# Side-chain swaps in a nanobody against a TfoX N-terminal domain

The target is a bacterial protein containing a TfoX N-terminal domain. Its site is a mostly helical surface where acidic side chains lie among small nonpolar ones. All structures and binding outcomes here are computed predictions, with no laboratory measurements behind them.

Target: MASDQSFVQYVCDQMQSAGDVSFRKMFGEYALYHADKVVALVCDNQLYLKPTAAGRTILETPREAPPYPGAKPHFMVTELIDDADALAELVAATGRELPEPKPRKPRKRRS

Starting nanobody: QVQLVETGGGLVQAGGSLRLSCAASGRTSSIYRMAWFRQAPGTEREFVALISVTGFERYADSVKGRFVISRDNDKNMAYLQMNSLKSEDTAIYYCGAILWESLGKRRSRDDYDYWGQGTQVTVSS

In silico complex, binder last:
């Protein structure tokens, strides 16, 4: 089942005080970005946060599940979505622990 | 239960500085977030700044760059350093706290579990 853009927009609005928040649609699901890092996915109208030690501290005993078959387990975020300051803190803390993305260099294909 | 007591208010000239303190007592290990709000006569209470136990901070646009919030978890204290004070900063300043058990259960961004009695800050021109 895909995710509704209206739900994704609501989630992103709740994160806005973390700064630099955006999303990208990927095959009917969404990747959520903070500071140029993918911090979460929205799959089947459920927020899946990339696991970090800081996230585990804030969420305490979060449920963990793959957002789709074959994916790594993520923290399932539910009730906290409605607490915008806590959600923004969670996103900012997650982003600080995730590795910086490497710039992608264009490569010329050999033919 | 948690009690919050604000100190450090007073009269100060415009352009001056004050440092407010909020002392927490009781179940202080349960405190997740501390914040400062203010209310001038005839206005609604407004958010000033917050700080969580992890060090996450947020400021109202009207005070950003002038006010600095901090906390000392060992002393169960939150502080508000107020610099470059203006007459429009005149208000009663309230300390608020949110407990860990309240995360995700609140309806309003400004709905805090505990409040202090407030301390008056008056900025004269």
């Amino acid at each position: 089942m895909a995710s509704d853009q209206s739900f994704v927009q609501y989630v992103c609005d709740q994160m806005q005080s973390a700064g630099d928040v955006s999303f990208r649609k990927m095959f009917g699901e969404y990747a959520l970005y903070h500071a140029d890092k993918v911090v979460a996915l929205v799959c089947d109208n459920q927020l899946y946060l990339k696991p970090t030690a800081a996230g585990r501290t804030i969420l305490e005993t979060p449920r963990e599940a793959p957002p789709y078959p074959g994916a790594k387990p993520h923290f399932m975020v539910t009730e906290l979505i409605d607490d915008a300051d806590a959600l923004a803190e969670l996103v900012a803390a997650t982003g600080r622990e995730l590795p910086e993305p490497k710039p992608r260099k264009p490569r010329k294909r050999r033919s | 239960q948690v009690q919050l007591v604000e100190t450090g208010g007073g009269l100060v000239q415009a352009g001056g500085s004050l440092r407010l303190s909020c002392a927490a007592s009781g179940r202080t290990s349960s405190i997740y977030r501390m914040a400062w709000f203010r209310q001038a006569p005839g206005t609604e209470r407004e958010f000033v700044a917050l700080i969580s136990v992890t060090g996450f901070e947020r400021y109202a646009d009207s005070v950003k760059g002038r006010f600095v919030i901090s906390r000392d978890n060992d002393k169960n204290m939150a502080y508000l350093q107020m610099n470059s004070l203006k007459s429009e900063d005149t208000a009663i300043y309230y300390c608020g706290a949110i407990l860990w058990e309240s995360l995700g259960k609140r309806r309003s961004r400004d709905d805090y579990d505990y409040w202090g009695q407030g301390t008056q800050v008056t900025v004269s021109s």

Numbering runs sequentially along each chain and follows no antibody scheme. Every swap is in the binder, and each step is made on, and compared with, the best design so far.

## CDR2 and CDR3 along the acidic helix

The first step, Arg58→Leu, replaces a CDR2 residue that forms a salt bridge with target Asp85. Predicted binding is stronger, and the swap is kept. Leucine packs against target Ser17 and Asp85, while the backbone of binder Gly104 gains a hydrogen bond to target Asp83. In this setting, compact packing may be worth more than a flexible ion pair.

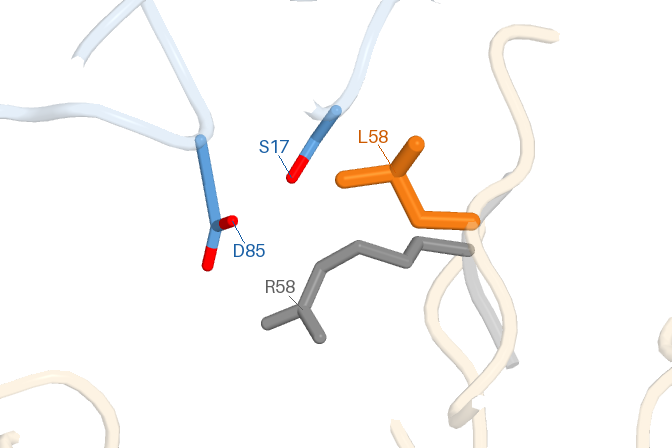
Arg58→Leu beside target Ser17 and Asp85, with the old side chain gray, the new one orange and target residues blue. Only one of the repeated predictions is pictured each time, with dashes for its possible hydrogen bonds; the discussion ignores those that don't recur across predictions.

Leu103→Tyr/Gly104→Lys alters CDR3, where the leucine rests on target Ala86 and the glycine backbone bonds to target Asp83. The predicted loss is large, and no reliable binding pose emerges. Two larger side chains may crowd the loop.

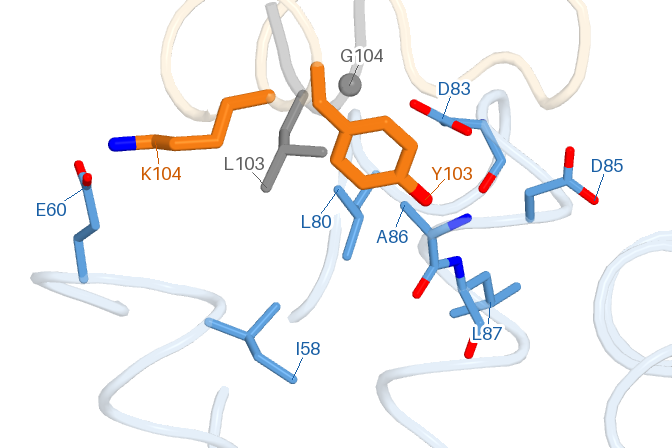
Leu103→Tyr/Gly104→Lys overlaid on the earlier pose, near target Leu80, Asp83 and Ala86.

Next comes Thr54→Ile/Leu58→Arg/Leu99→Pro. The threonine hydrogen-bonds to target Glu89, Leu58 lies against target Ser17 and Asp85, and Leu99 has no lasting contact. Predicted binding is weaker. The Asp85 salt bridge returns and isoleucine packs on target Ile58 and Glu89, but the threonine's hydrogen bond is gone and binder Arg106 leaves target Asp83. No single swap can be blamed.

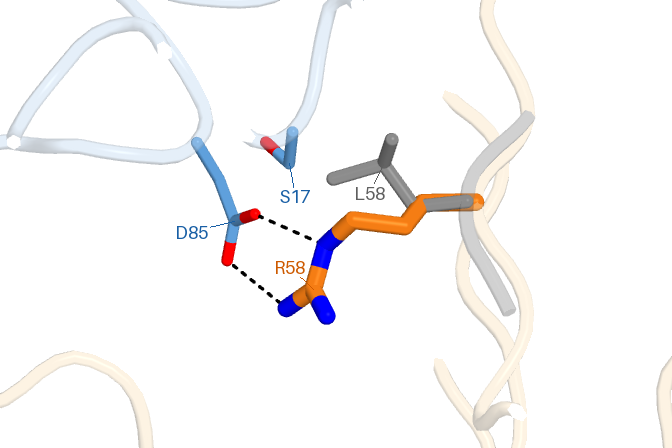
Leu58→Arg with target Ser17 and Asp85.

Leu103→Tyr alone enlarges the side chain over target Ala86. The result is a large predicted loss, with no dependable pose. The ring apparently cannot be accommodated in the loop as it stands.

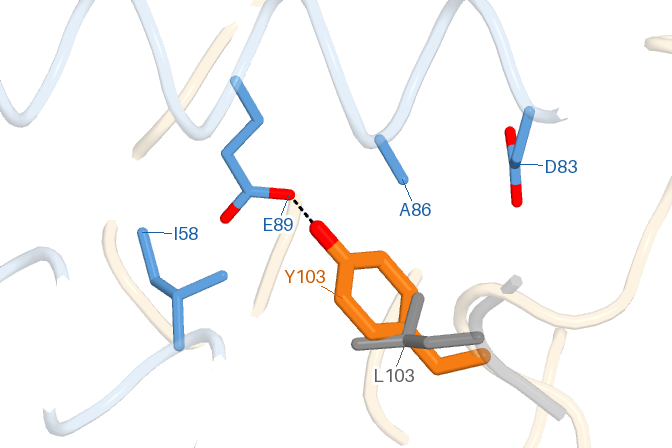
Leu103→Tyr near target Ile58, Asp83, Ala86 and Glu89.

Tyr32→Arg/Phe56→Leu/Leu103→Phe touches all three CDRs. The tyrosine bonds to and packs on target Glu89, Phe56 covers target Ala88, Glu89 and Ala92, and Leu103 meets target Ala86. Predicted binding is much weaker, and the placement becomes uncertain. Disturbing three contacts along one helix may leave too little to align the binder.

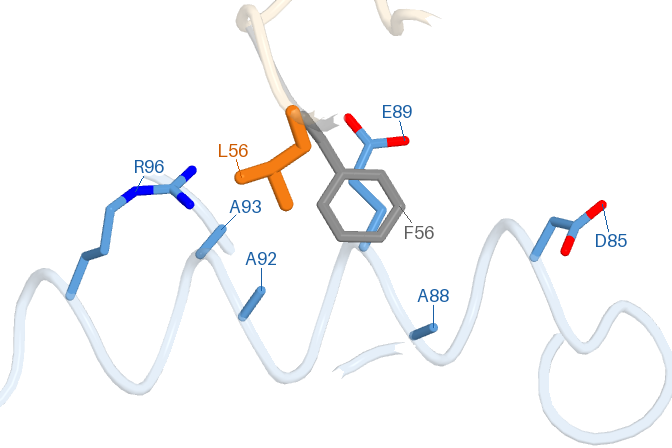
Phe56→Leu overlaid on the earlier pose, near target Ala88, Glu89 and Ala92.

In Leu50→Ile/Thr54→Ile/Gly104→Pro, the old residues contact target Asp85, Glu89 and Asp83, respectively. A large predicted loss follows, without a convincing complex. Proline restricts the backbone and lacks an amide hydrogen, which could upset the Asp83 bond, though the other swaps may contribute.

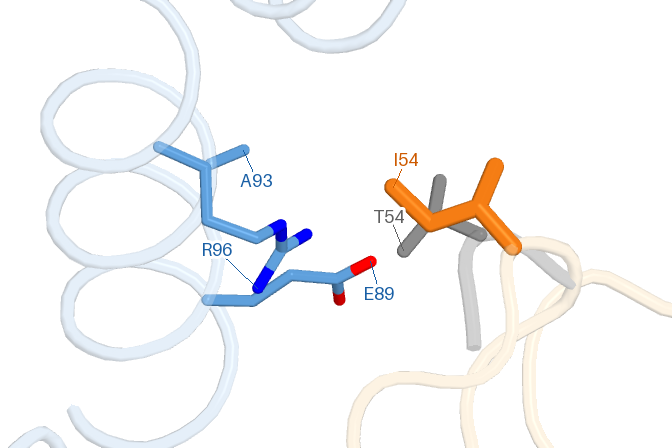
Thr54→Ile overlaid on the earlier pose, near target Glu89, Ala93 and Arg96.

Gly104→His changes only the residue whose backbone bonds to target Asp83. Predicted binding is far weaker, and no pose is trustworthy. The position probably needs glycine's small size or its freedom to adopt unusual backbone angles.

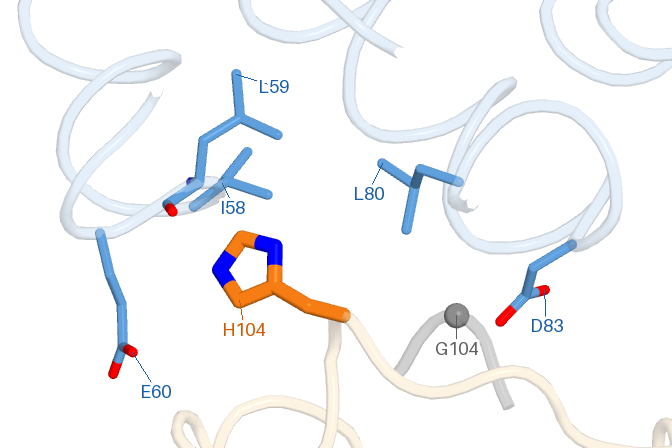
Gly104→His near target Glu60, Leu80 and Asp83.

Thr54→Val replaces the hydroxyl that bonds to target Glu89 with a methyl group. This brings a predicted loss. Valine packs on target Thr57 and Ile58, and binder Leu58 loses contact with target Asp85. Because the two side chains are so similar in shape, the hydroxyl is likely what matters.

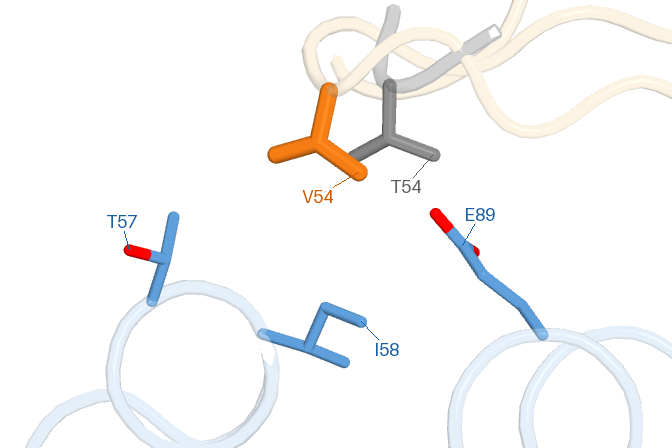
Thr54→Val with target Thr57, Ile58 and Glu89.

## CDR3 and the target's Thr57–Glu60 edge

Trp100→Arg/Leu103→Tyr replaces a tryptophan that now only grazes target Thr57, along with the leucine on target Ala86. The predicted gain is large, and both swaps carry forward. Arginine forms a salt bridge with target Glu60 and hydrogen-bonds to the backbone of target Thr57 and Ile58. Tyrosine packs on target Ile58 and Ala86 and bonds to Glu89 and the Ala86 backbone. Binder Arg33 also gains a salt bridge to target Glu89, and the binder's Arg106 backbone bonds to target Asp83.

Since the tyrosine alone gave a large predicted loss, its fit depends on the swap at position 100, perhaps because removing tryptophan frees space. The arginine is not tested alone.

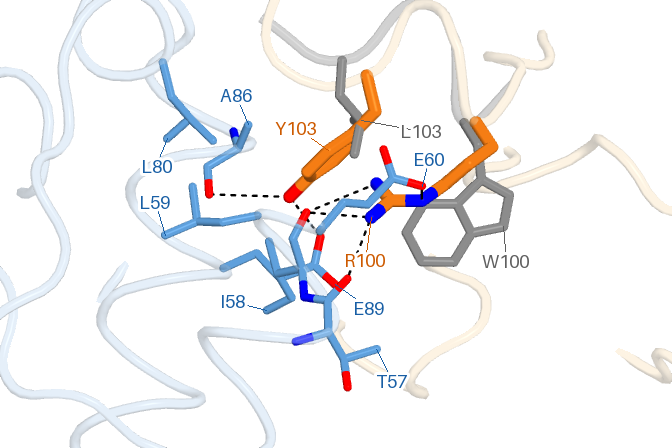
Trp100→Arg/Leu103→Tyr with target Thr57, Ile58, Glu60, Ala86 and Glu89.

## The CDRs around target Asp83, Asp85 and Glu89

Leu58→Arg restores the original residue where leucine packs on target Ser17 and Asp85. Predicted binding is weaker. Arginine keeps the Ser17 contact and pairs with Asp85, but the bridge may not repay the cost of taking both charges out of water.

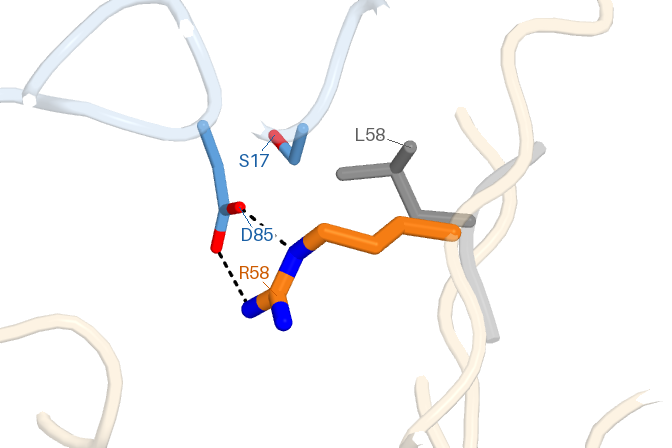
Leu58→Arg beside target Ser17 and Asp85.

Leu58→Arg/Ser108→Pro replaces the same leucine and a CDR3 serine with no persistent target contact. The pair gives a predicted loss. Arginine again meets target Ser17 and Asp85, while proline stays clear of the target. Binder Arg106 trades its contacts with target Asp83 for a salt bridge to Asp82, and binder Arg33 loses its bridge to target Glu89. Proline may reshape the loop without offsetting the arginine's cost.

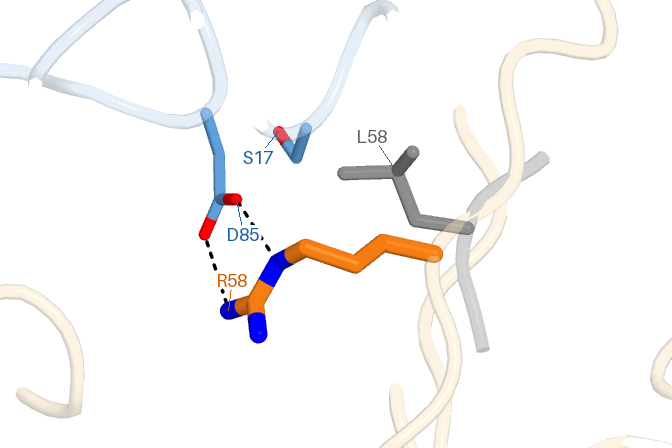
Leu58→Arg, one swap of the pair, with target Ser17 and Asp85.

Tyr103→Asn/Gly104→Tyr removes the ring contacting target Ile58, Ala86 and Glu89 and the glycine bonded to target Asp83. Predicted binding is much weaker, with no settled pose. Asparagine probably cannot fill the ring's place, and bulk at position 104 may again obstruct the loop.

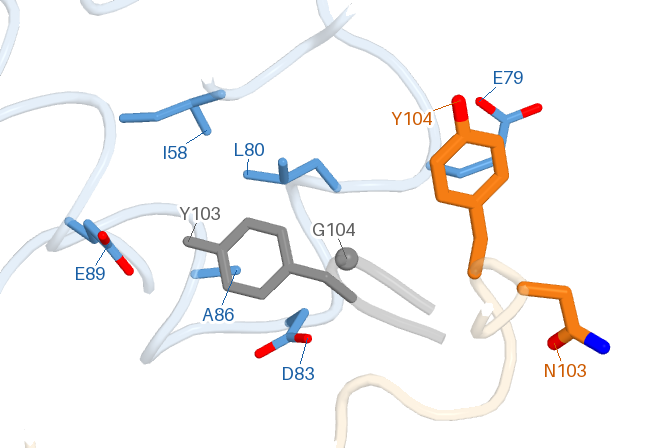
Tyr103→Asn/Gly104→Tyr overlaid on the earlier pose, near target Ile58, Asp83, Ala86 and Glu89.

Arg33→Met/Leu58→Thr replaces a CDR1 arginine that packs on target Asp85 and pairs with Glu89, plus the leucine against target Ser17 and Asp85. The predicted loss is large, and the binder has no reliable placement. Removing a positive charge beside these acids is a plausible cause, as is reduced packing by threonine.

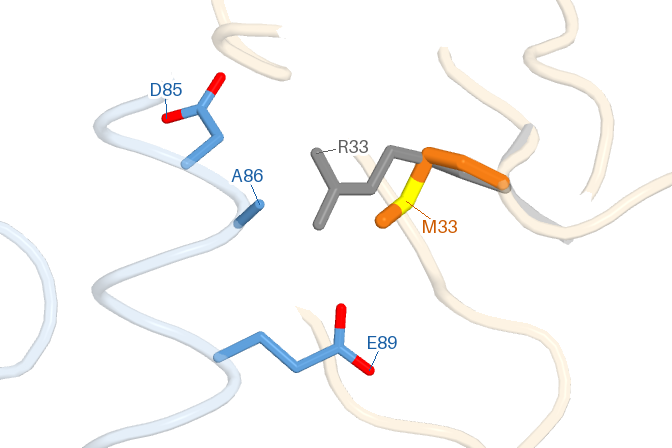
Arg33→Met overlaid on the earlier pose, near target Asp85, Ala86 and Glu89.

Tyr32→His/Arg33→His/Leu50→Arg changes two partners of target Glu89 and a leucine lying on target Asp85. Predicted binding is far weaker, and no credible pose results. Histidine is shorter than either old residue and mostly uncharged, while arginine may be too long for position 50.

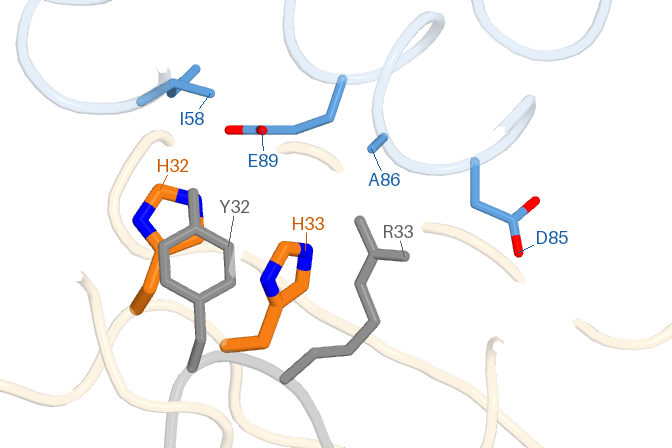
Tyr32→His/Arg33→His near target Ile58, Asp85, Ala86 and Glu89.

Arg100→Lys/Arg107→Tyr replaces the arginine bound to target Glu60 and the Thr57 and Ile58 backbone, and another that just brushes target Asp82. A predicted loss results. Lysine keeps the salt bridge but not the backbone bonds, and the new tyrosine packs on Asp82. Binder Tyr103 also loses its bond to the target's Ala86 backbone. Arginine's several hydrogen-bond donors may count beyond its charge, although neither swap is isolated.

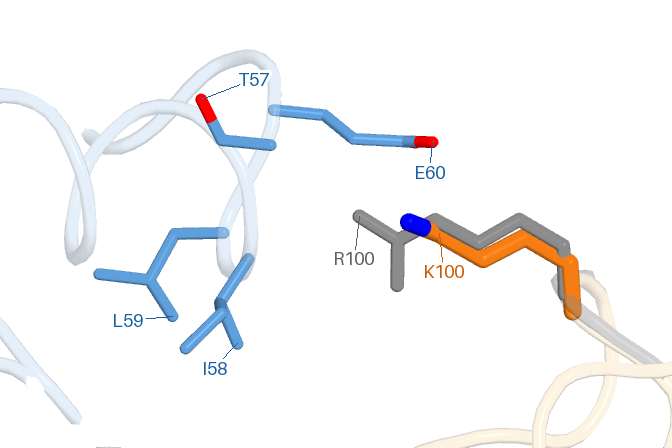
Arg100→Lys with target Thr57, Ile58, Leu59 and Glu60.

Tyr32→Thr/Arg109→Thr shortens the tyrosine bonded to target Glu89 and the CDR3 arginine paired with target Asp85. The predicted loss is large, leaving the pose unresolved. Threonine is probably too short to reach either acid.

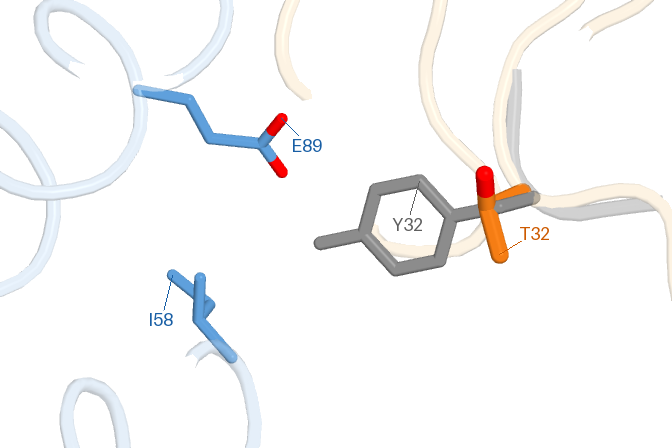
Tyr32→Thr overlaid on the earlier pose, near target Ile58 and Glu89.

Ser52→Gly/Leu58→Arg/Ser108→Pro replaces a CDR2 serine that hydrogen-bonds to target Glu89, the leucine on target Ser17 and Asp85, and the noncontacting Ser108. Predicted binding is stronger, and all three swaps are retained. Glycine scarcely meets Glu89, but the backbone of binder Val53 now bonds to it, and binder Thr54 packs on target Ile58. Binder Arg58 touches Ser17 and pairs with Asp85, while binder Arg33 switches from Glu89 to target Asp83 and binder Tyr32 leaves Glu89.

The other two swaps gave a predicted loss on this same design, so glycine makes the difference in this combination. Removing the serine side chain probably lets the CDR2 backbone close around the target's glutamate.

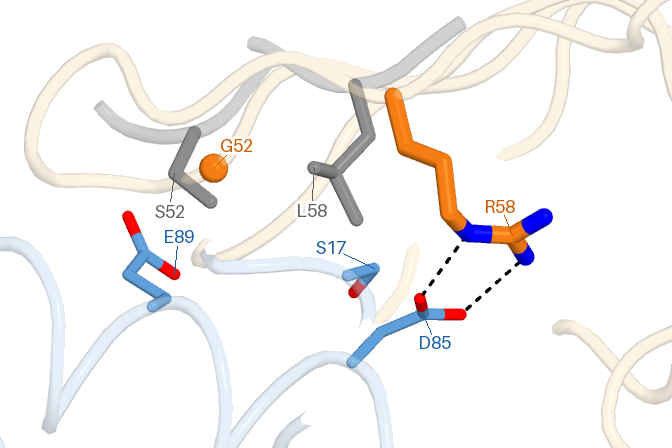
Ser52→Gly/Leu58→Arg with target Ser17, Asp85 and Glu89.

Phe56→Asn/Gly104→Ile replaces a ring now spanning target Ser17, Ala18, Ala88, Glu89 and Ala92, and a glycine whose backbone bonds to target Leu80 and Asp83. Predicted binding is much weaker, with no dependable pose. A small polar side chain likely covers the alanines poorly, and isoleucine may distort CDR3.

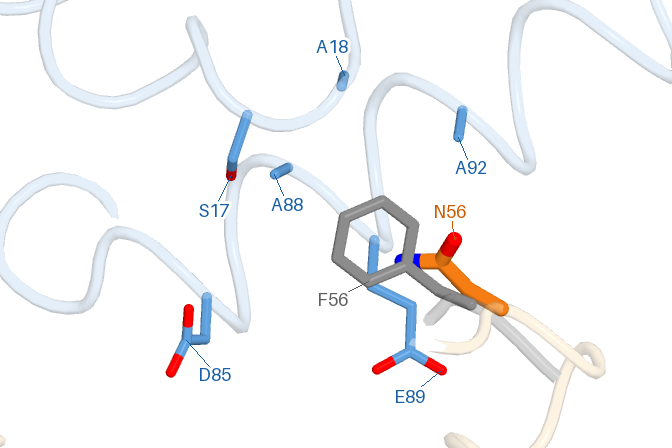
Phe56→Asn near target Ser17, Ala18, Ala88, Glu89 and Ala92.

## The whole interface

The best design overall differs from the start by Ser52→Gly/Trp100→Arg/Leu103→Tyr/Ser108→Pro, with position 58 back at arginine. Its predicted binding is much stronger than the starting design's, and its interface is modelled with confidence.

Final nanobody: QVQLVETGGGLVQAGGSLRLSCAASGRTSSIYRMAWFRQAPGTEREFVALIGVTGFERYADSVKGRFVISRDNDKNMAYLQMNSLKSEDTAIYYCGAILRESYGKRRPRDDYDYWGQGTQVTVSS

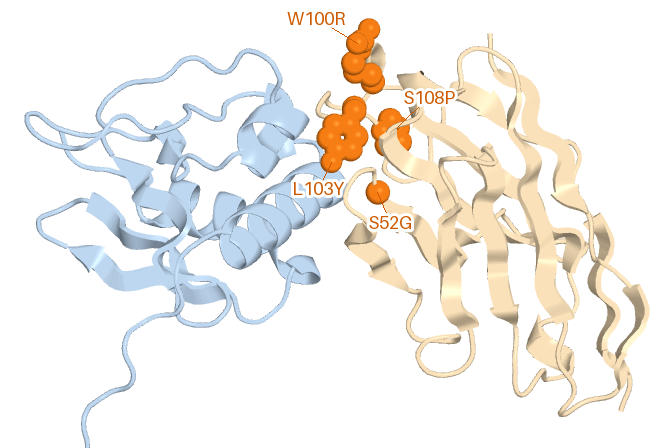
The final complex, with the target pale blue, the binder pale orange and side chains that differ from the start as orange spheres.

The predictions favor a binder that meets this target's acids with positive side chains: Arg100 at target Glu60, Arg33 at Asp83, Lys105 at Glu79 and Arg109 at Asp85. Charge alone is not enough. At binder position 58, leucine is preferred while Ser52 is present, and arginine features in a predicted gain only alongside Gly52.

Target Glu89 is best served by hydrogen bonds from the binder's Thr54 and Tyr103 hydroxyls and the CDR2 backbone, with glycine at position 52. Aromatic rings cover the nonpolar patches: binder Phe56 over target Ala18, Ala88 and Ala92, and binder Tyr103, accompanied by Arg100, over target Ile58 and Ala86. Binder position 104 is best left as glycine, its backbone bonded to target Leu80 and Asp83.

The predictions disfavor any tested side chain at binder position 104, a nonpolar residue at 54, and tyrosine at 103 while Trp100 remains. Replacing binder Tyr32, Arg33, Leu50, Phe56 or Arg109 also accompanies large predicted losses, though only in combined swaps, so their separate importance is uncertain.